# Nanobody swaps against a DUF1484 family protein

The target is a DUF1484 family protein from Pseudomonadaceae.

Target sequence: MNRSIRNLRKTLDAVAANNEAAAVDVMRAIDQLGDELLCQRLLGIVHRLNQDASDLRQARDDVSVVLIKLA

Starting nanobody, numbered sequentially along the chain: QVQLVESGGGLVQPGGSLRLSCAASGFTFSNGGGGWFRQDPGKEREFVAALDWNDGSTAYADSVKGRFTISRDNAKNTLYLQMNNPKPEDTAVYYCARTPSLRTARRTNLVAYWGQGTQVTVSS

Here is the predicted structure of the unmutated complex.
């Protein structure tokens, strides 16, 4: 297995996990806010962070498929 | 993709039991809340039950207390609703929800993600 490809997969996984953790932190902040407009904006950020994490994990998995085909 | 998928709905007799499941994909439930809501046609979604994923604390609507039990399986990233002794008034579409916390679980406008819904019908 190519070391650069293994490192890429690890990076994609780490950034995905960081995005998911950030989304959780934003959700905790929403729990403490009283400003409805700000809460809705922060929910929008939660959605983007989780979607980005999902996309990063898909890219990680897609790299694995390409590697198998080239092997 | 990021989603919640309910299953286990269907027809149940009064006094029977039914177990709803909600599997999450694209995120984990950890460090937040999960819950169940229900909706009759033409009405707003009604809070049923919520669970804090960290400490397992729960809250229930008065109409279901003592009959329904919310629970979780961390390994399967799945939320459950055990419906014992259902009544005709429990007939509704049931929705799984990801919420910021137990405190905010009663507020539909702060739900982060909704499932597609699963129909529960309590006969006669």
């Amino acid at each position: 297995m190519n070391r650069s490809i293994r490192n890429l997969r690890k990076t994609l996984d780490a950034v995905a996990a960081n995005n998911e953790a950030a989304a959780v932190d934003v959700m905790r902040a929403i729990d403490q806010l009283g400003d409805e407009l700000l809460c809705q904006r922060l929910l929008g950020i939660v959605h983007r962070l989780n979607q980005d994490a999902s996309d990063l994990r898909q890219a990680r998995d897609d790299v694995s498929v390409v590697l198998i085909k080239l092997a | 993709q990021v989603q919640l998928v309910e299953s286990g709905g269907g027809l149940v007799q009064p006094g029977g039991s039914l177990r709803l499941s909600c599997a999450a994909s694209g995120f984990t439930f950890s460090n937040g809340g999960g819950g169940w809501f229900r909706q009759d046609p033409g009405k707003e979604r009604e809070f049923v039950a919520a669970l804090d994923w960290n400490d397992g604390s729960t809250a229930y609507a008065d109409s279901v207390k003592g009959r329904f039990t919310i629970s979780r399986d961390n390994a399967k990233n799945t939320l459950y609703l055990q419906m014992n002794n259902p009544k005709p008034e429990d007939t509704a579409v049931y929705y799984c929800a990801r919420t910021p916390s137990l405190r905010t679980a009663r507020r539909t406008n702060l739900v982060a993600y909704w499932g597609q819904g699963t129909q529960v019908t309590v006969s006669s």

All structures and outcomes here are computational predictions about the binding interface, not measurements.

## The target's E36 and the stretch from V24 to I30

Problem 1. Does R107K, in the binder's CDR3, favour binding or disfavour it?

Solution. It disfavours it, by prediction. R107 forms a salt bridge with the target's E36, whereas the lysine variant cannot be placed reliably on the target. Lysine keeps the charge, so arginine's reach and broad hydrogen-bonding head may matter in this setting. The starting design remains the incumbent, the best so far, on which the next trial builds.

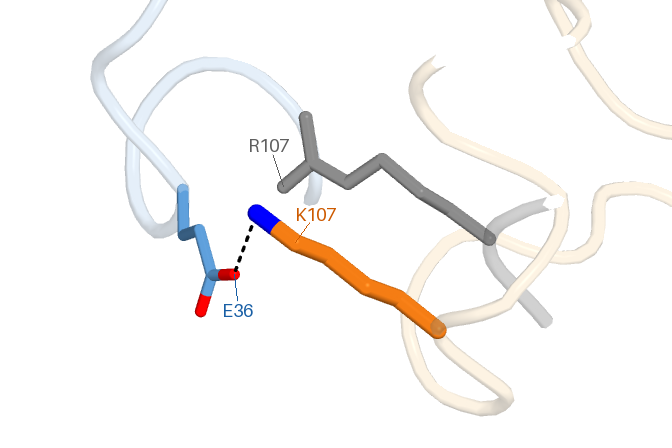
R107K beside the target's E36, with the old side chain in gray, the new one in orange and target residues in blue. Each close-up shows one of several predicted models, with close polar atoms joined by dashes; the text follows the consensus of the predictions, so the two can differ.

Problem 2. Would N31Y, in CDR1, make the binder better?

Solution. Probably not; it looks unchanged. N31 lies against the target's V24 and R28 and hydrogen-bonds to R28. Tyrosine keeps the packing but loses the bond. Elsewhere, the binder's T28 stops bonding to the target's E20, while the binder's Q1 gains a backbone hydrogen bond to S54. The gains and losses may cancel, and the incumbent stays.

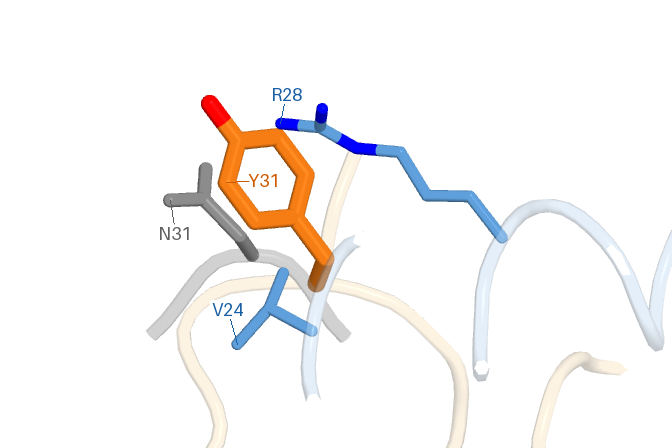
N31Y with the target's V24 and R28.

Problem 3. Up, down, or flat: predicted binding after P100W in CDR3?

Solution. Down. P100 rests its compact ring on the target's M27 and I30, and with tryptophan no dependable complex emerges. A hydrophobic patch can still be short of space, and the large indole probably does not fit. The swap is dropped.

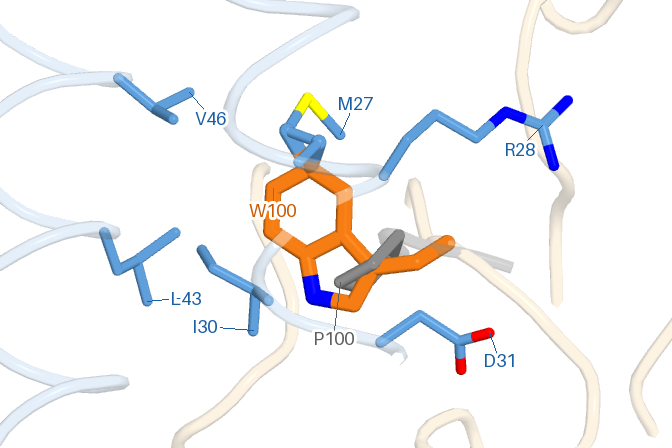
P100W among the target's M27, R28, I30, D31, L43 and V46.

Problem 4. Does N31G help or hinder binding?

Solution. It is predicted to help. Glycine gives up asparagine's packing and its hydrogen bond to the target's R28, and only grazes V24. The binder's Q1 gains a backbone bond to S54, but it does so with tyrosine too, so that alone is no explanation. Here, however, the binder's T28 keeps its hold on E20. Perhaps glycine lets CDR1 settle without disturbing that hold. N31G becomes the incumbent.

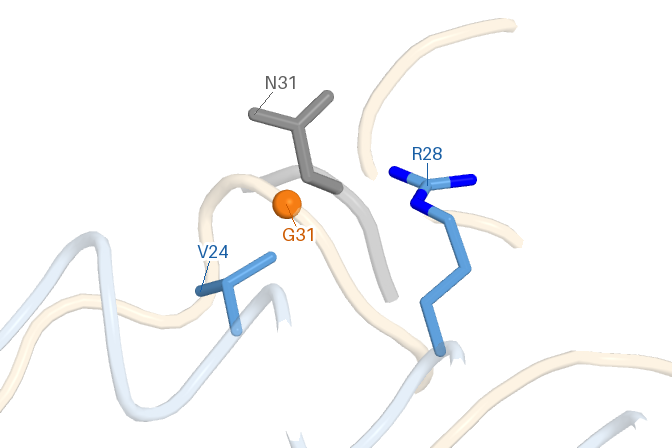
N31G with the target's V24 and R28.

Problem 5. Would P100A improve on this incumbent?

Solution. Probably not; it looks worse. Proline packs against the target's M27 and I30, while alanine reaches only M27. In the present loop, the smaller side chain seems to leave part of the patch uncovered. Proline stays.

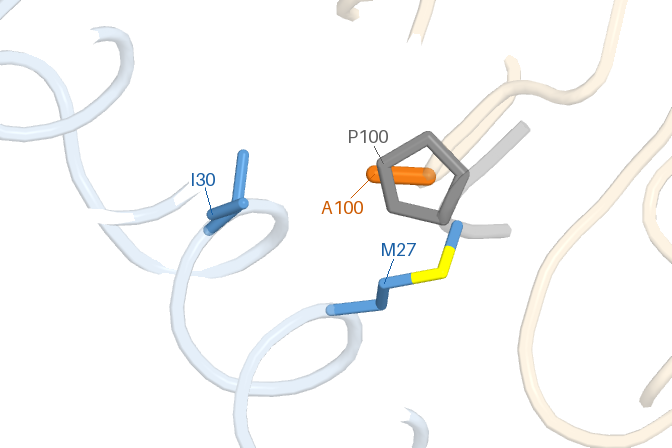
P100A with the target's M27 and I30.

## The flanks of CDR1 and CDR3

Problem 6. Up, down, or flat: modelled binding after F27Y in CDR1?

Solution. Down, by a long way. The binder's F27 only brushes the target's E20 and N50, yet adding a hydroxyl leaves the binding arrangement uncertain. Such faint contacts do not explain the loss. The ring may support CDR1 in a space that suits a polar tip poorly. The incumbent stands.

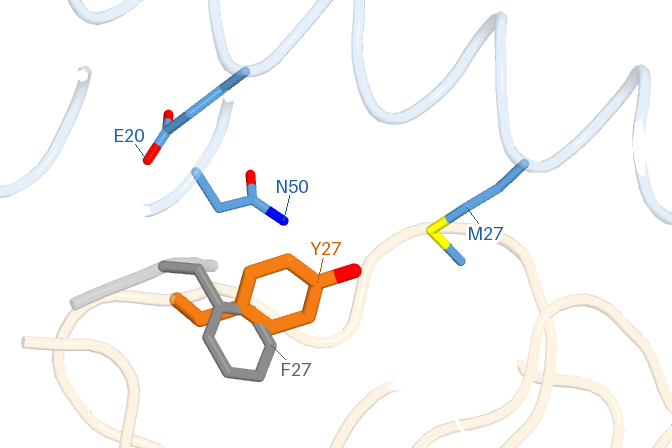
F27Y near the target's E20, M27 and N50.

Problem 7. Is L110A, in CDR3, favourable or unfavourable for binding?

Solution. Unfavourable, the prediction says. L110 leans on the target's C39, and the alanine variant finds no convincing position on the target. Trimming leucine to a methyl group plausibly removes nonpolar bulk that seats this part of the loop. Leucine is kept.

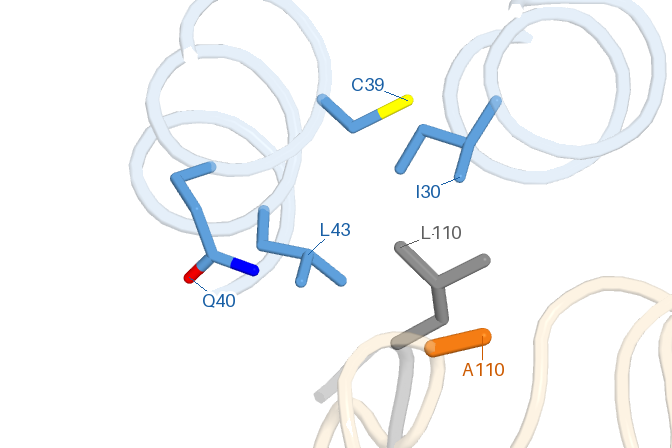
L110A overlaid on the earlier design's pose, with the target's I30, C39, Q40 and L43.

Problem 8. Would V111P, in CDR3, make a better binder?

Solution. Probably not; it looks far worse. V111 has only glancing contact with the target's L43, but proline leaves no trustworthy complex. The backbone is a likely cause. Proline removes an amide hydrogen and restricts the chain right beside the binder's A112, which makes a backbone hydrogen bond to the target's H47. The swap is discarded.

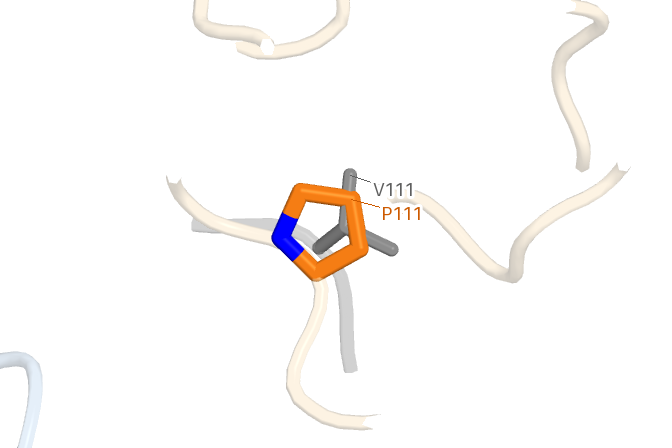
V111P overlaid on the earlier design's pose, with no target residue near enough to draw.

Problem 9. Up, down, or flat: expected binding after F27N?

Solution. Down. Where phenylalanine hardly meets the target, asparagine makes a hydrogen bond to N50. However, the binder's neighbouring T28 loses its backbone bond to E20. Together with F27Y, this suggests that the plain nonpolar ring helps position CDR1, and that a new hydrogen bond need not repay its loss. F27 remains.

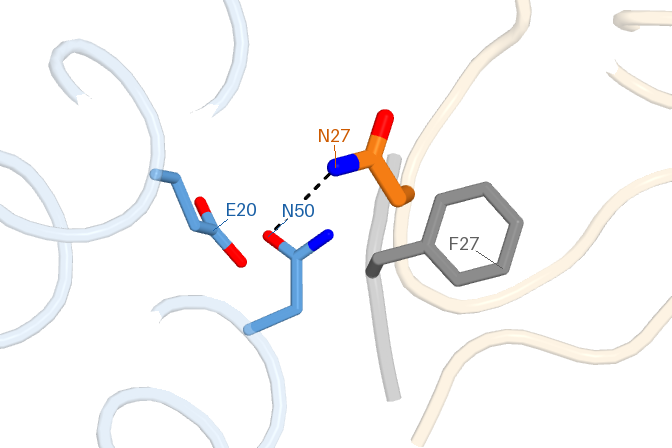
F27N with the target's E20 and N50.

Problem 10. Does R107L favour binding or disfavour it?

Solution. It strongly disfavours it in the prediction. Leucine cannot replace arginine's salt bridge to the target's E36, and the variant has no reliable placement. The loss is larger than with lysine, which fits a preference for positive charge near this acidic residue. The incumbent is unchanged.

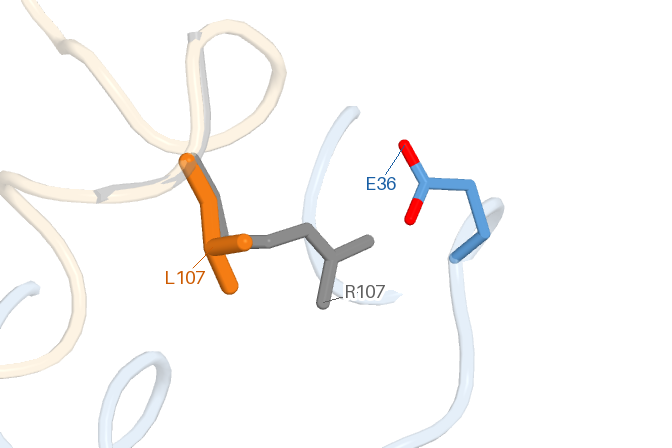
R107L overlaid on the earlier design's pose, beside the target's E36.

## The loops across the target's helical face

Problem 11. Would G31Y/R98L/R103N/N109Y, spanning CDR1 and CDR3, make the binder better?

Solution. Probably not; it looks much worse. In the incumbent, G31 skims the target's V24, R98 packs against M27, and R103 forms a salt bridge with D31. N109 hydrogen-bonds to E36 and, through the backbone, to Q40. The variant yields no credible complex. Losing polar partners for the acidic D31 and E36 could be costly, but the blame cannot be assigned to any one swap. None is kept.

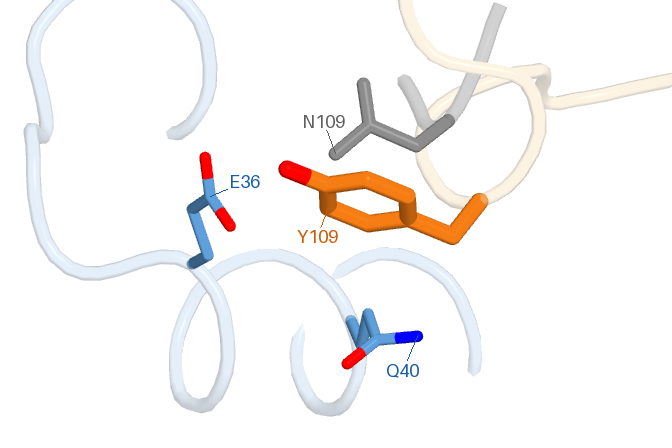
N109Y with the target's E36 and Q40.

Problem 12. Up, down, or flat: computed binding after P100Y?

Solution. Sharply down. Proline's fit against the target's M27 and I30 gives way to an uncertain arrangement. Tyrosine and tryptophan both fare badly here, which points to a site too cramped for an aromatic ring. The incumbent holds.

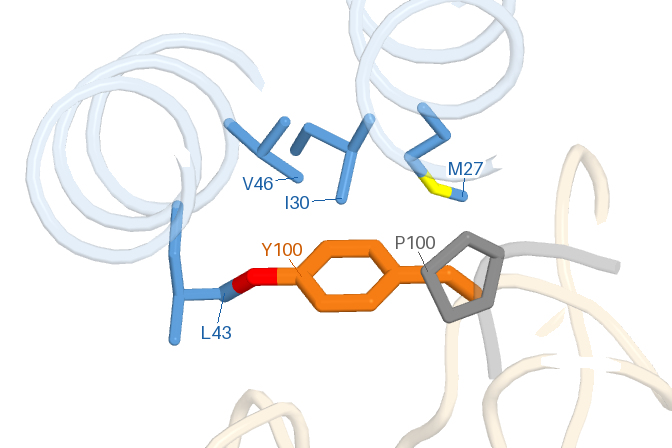
P100Y among the target's M27, I30, L43 and V46.

Problem 13. Does A112W, in CDR3, work for binding or against it?

Solution. Heavily against it, as modelled. A112 makes a backbone hydrogen bond to the target's H47, so its side chain is necessarily close to the helix. With tryptophan, the binder cannot be positioned with confidence. So large a group probably forces the backbone away from its partner. Alanine stays.

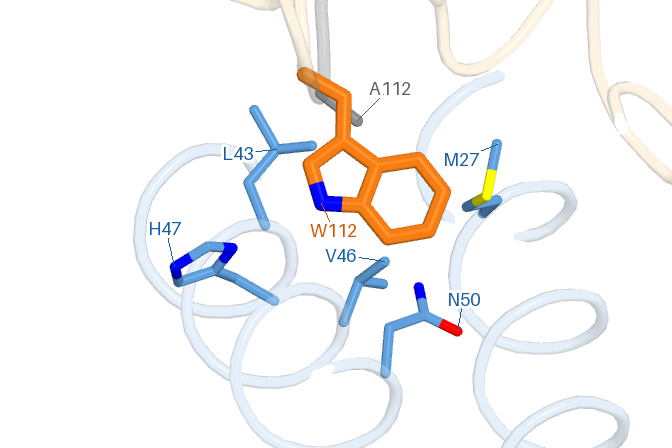
A112W among the target's M27, L43, V46, H47 and N50.

## CDR3 around the target's D31

Problem 14. Would S101G, in CDR3, make the binder better?

Solution. Probably, yes. Serine packs against the target's D31 and hydrogen-bonds to it, while glycine scarcely reaches it. Its neighbours take over: the binder's P100 now packs against D31, and R103 and T104 gain backbone hydrogen bonds to it. The binder's L110 loses its packing on C39. Removing the side chain seems to let the loop wrap more closely around the aspartate. S101G joins N31G in the incumbent.

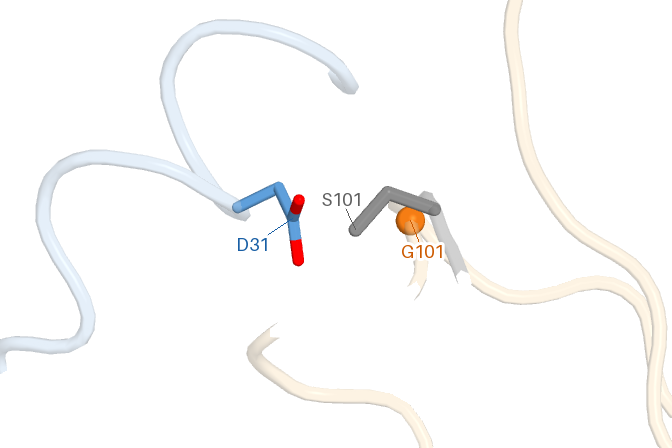
S101G beside the target's D31.

Problem 15. Up, down, or flat: predicted binding after P100A, now with G101 next door?

Solution. Flat. Alanine keeps proline's contacts with the target's M27, I30 and D31, and the binder's L110 regains its packing on C39. In trial 5 the same swap loses I30 and fares worse, so the rearranged loop apparently brings a methyl group close enough. A swap's effect can depend on its neighbours. With no clear gain, the incumbent keeps P100.

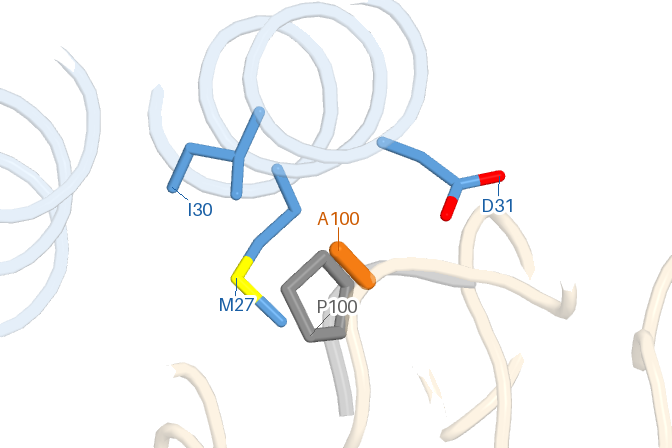
P100A with the target's M27, I30 and D31.

Problem 16. Does G32E/T104S/R107E/L110V, across CDR1 and CDR3, favour binding or disfavour it?

Solution. It is predicted to disfavour it greatly. In the incumbent, G32 grazes the target's V24, and T104 packs against D31 and bonds to it through side chain and backbone. R107 pairs with E36 and bonds to the backbone of G34, while L110 lightly meets C39, Q40 and L43. The variant has no dependable pose. Glutamate at 107 would face the like-charged E36, making repulsion plausible, but this trial cannot separate the swaps. All are dropped.

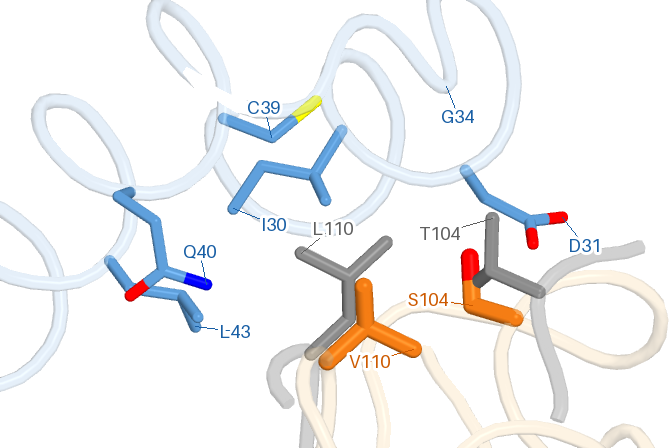
T104S/L110V overlaid on the earlier design's pose, with the target's I30, D31, G34, C39, Q40 and L43.

Problem 17. Would P100A/L102P/R107K/A112V, all in CDR3, make the binder better?

Solution. Probably, yes. V112 keeps the backbone bond to the target's H47 and adds packing against M27 and L43. A100 still covers M27 and I30, though no longer D31. P102, like the leucine before it, only brushes D31. K107 gives up arginine's salt bridge to E36 and its bond to G34, which it now just skims.

Valine filling a space too small for tryptophan is an attractive explanation, and proline may stiffen the loop, but neither is tested alone. R107K, harmful by itself in trial 1, is carried along here, so the salt bridge is not indispensable in every setting. The whole set enters the incumbent.

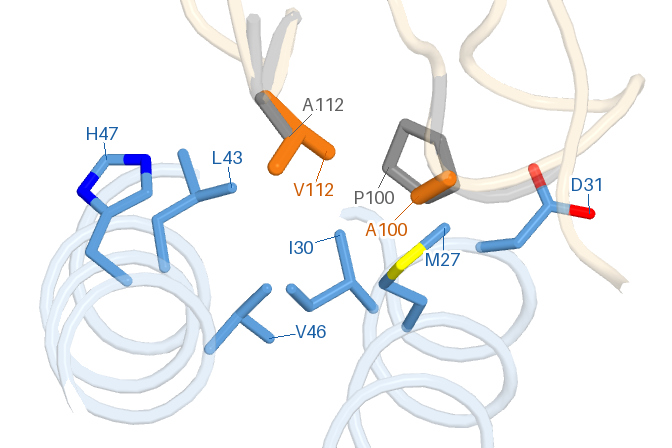
P100A/A112V with the target's M27, I30, D31, L43, V46 and H47.

## The whole interface

The best design overall carries N31G/P100A/S101G/L102P/R107K/A112V. Its interface is confidently modelled, and its predicted binding is far better than that of the start.

Final sequence: QVQLVESGGGLVQPGGSLRLSCAASGFTFSGGGGGWFRQDPGKEREFVAALDWNDGSTAYADSVKGRFTISRDNAKNTLYLQMNNPKPEDTAVYYCARTAGPRTARKTNLVVYWGQGTQVTVSS

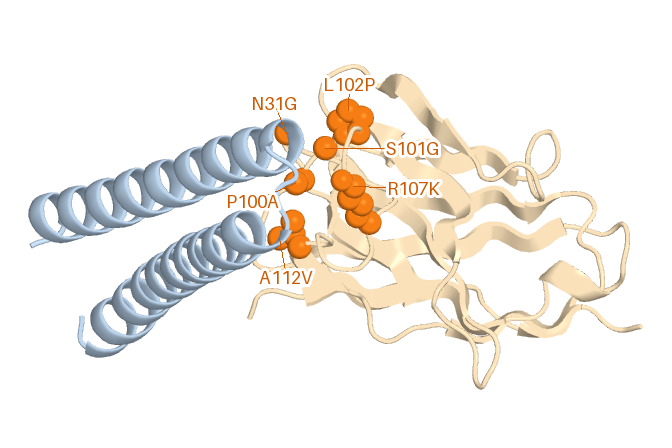
The final complex, with the target in pale blue, the binder in pale orange and the side chains that differ from the start as orange spheres.

## What this target wants from a binder

The predictions favour compact nonpolar side chains on the target's M27, I30 and L43: proline or, in the S101G loop, alanine at binder position 100, and a modest residue such as valine at 112. The binder's R98 also packs against M27.

They favour polar partners for the target's acidic residues. The binder's R103 and T104 hold D31, largely through the backbone, and glycine at 101 appears to make room for this. N109 bonds to E36 and Q40, and T28 to E20. Position 107 does best with a positive charge, although the final lysine makes no salt bridge. The target's H47 and N50 are met by the backbone at 112, the aromatic Y113 and the framework's V2.

They also favour glycine at binder position 31, and keeping F27, L110 and V111 despite their light contact with the target. They argue against aromatic bulk at 100 or 112, polar replacements for F27, alanine at 110, proline at 111 and removal of the positive charge at 107.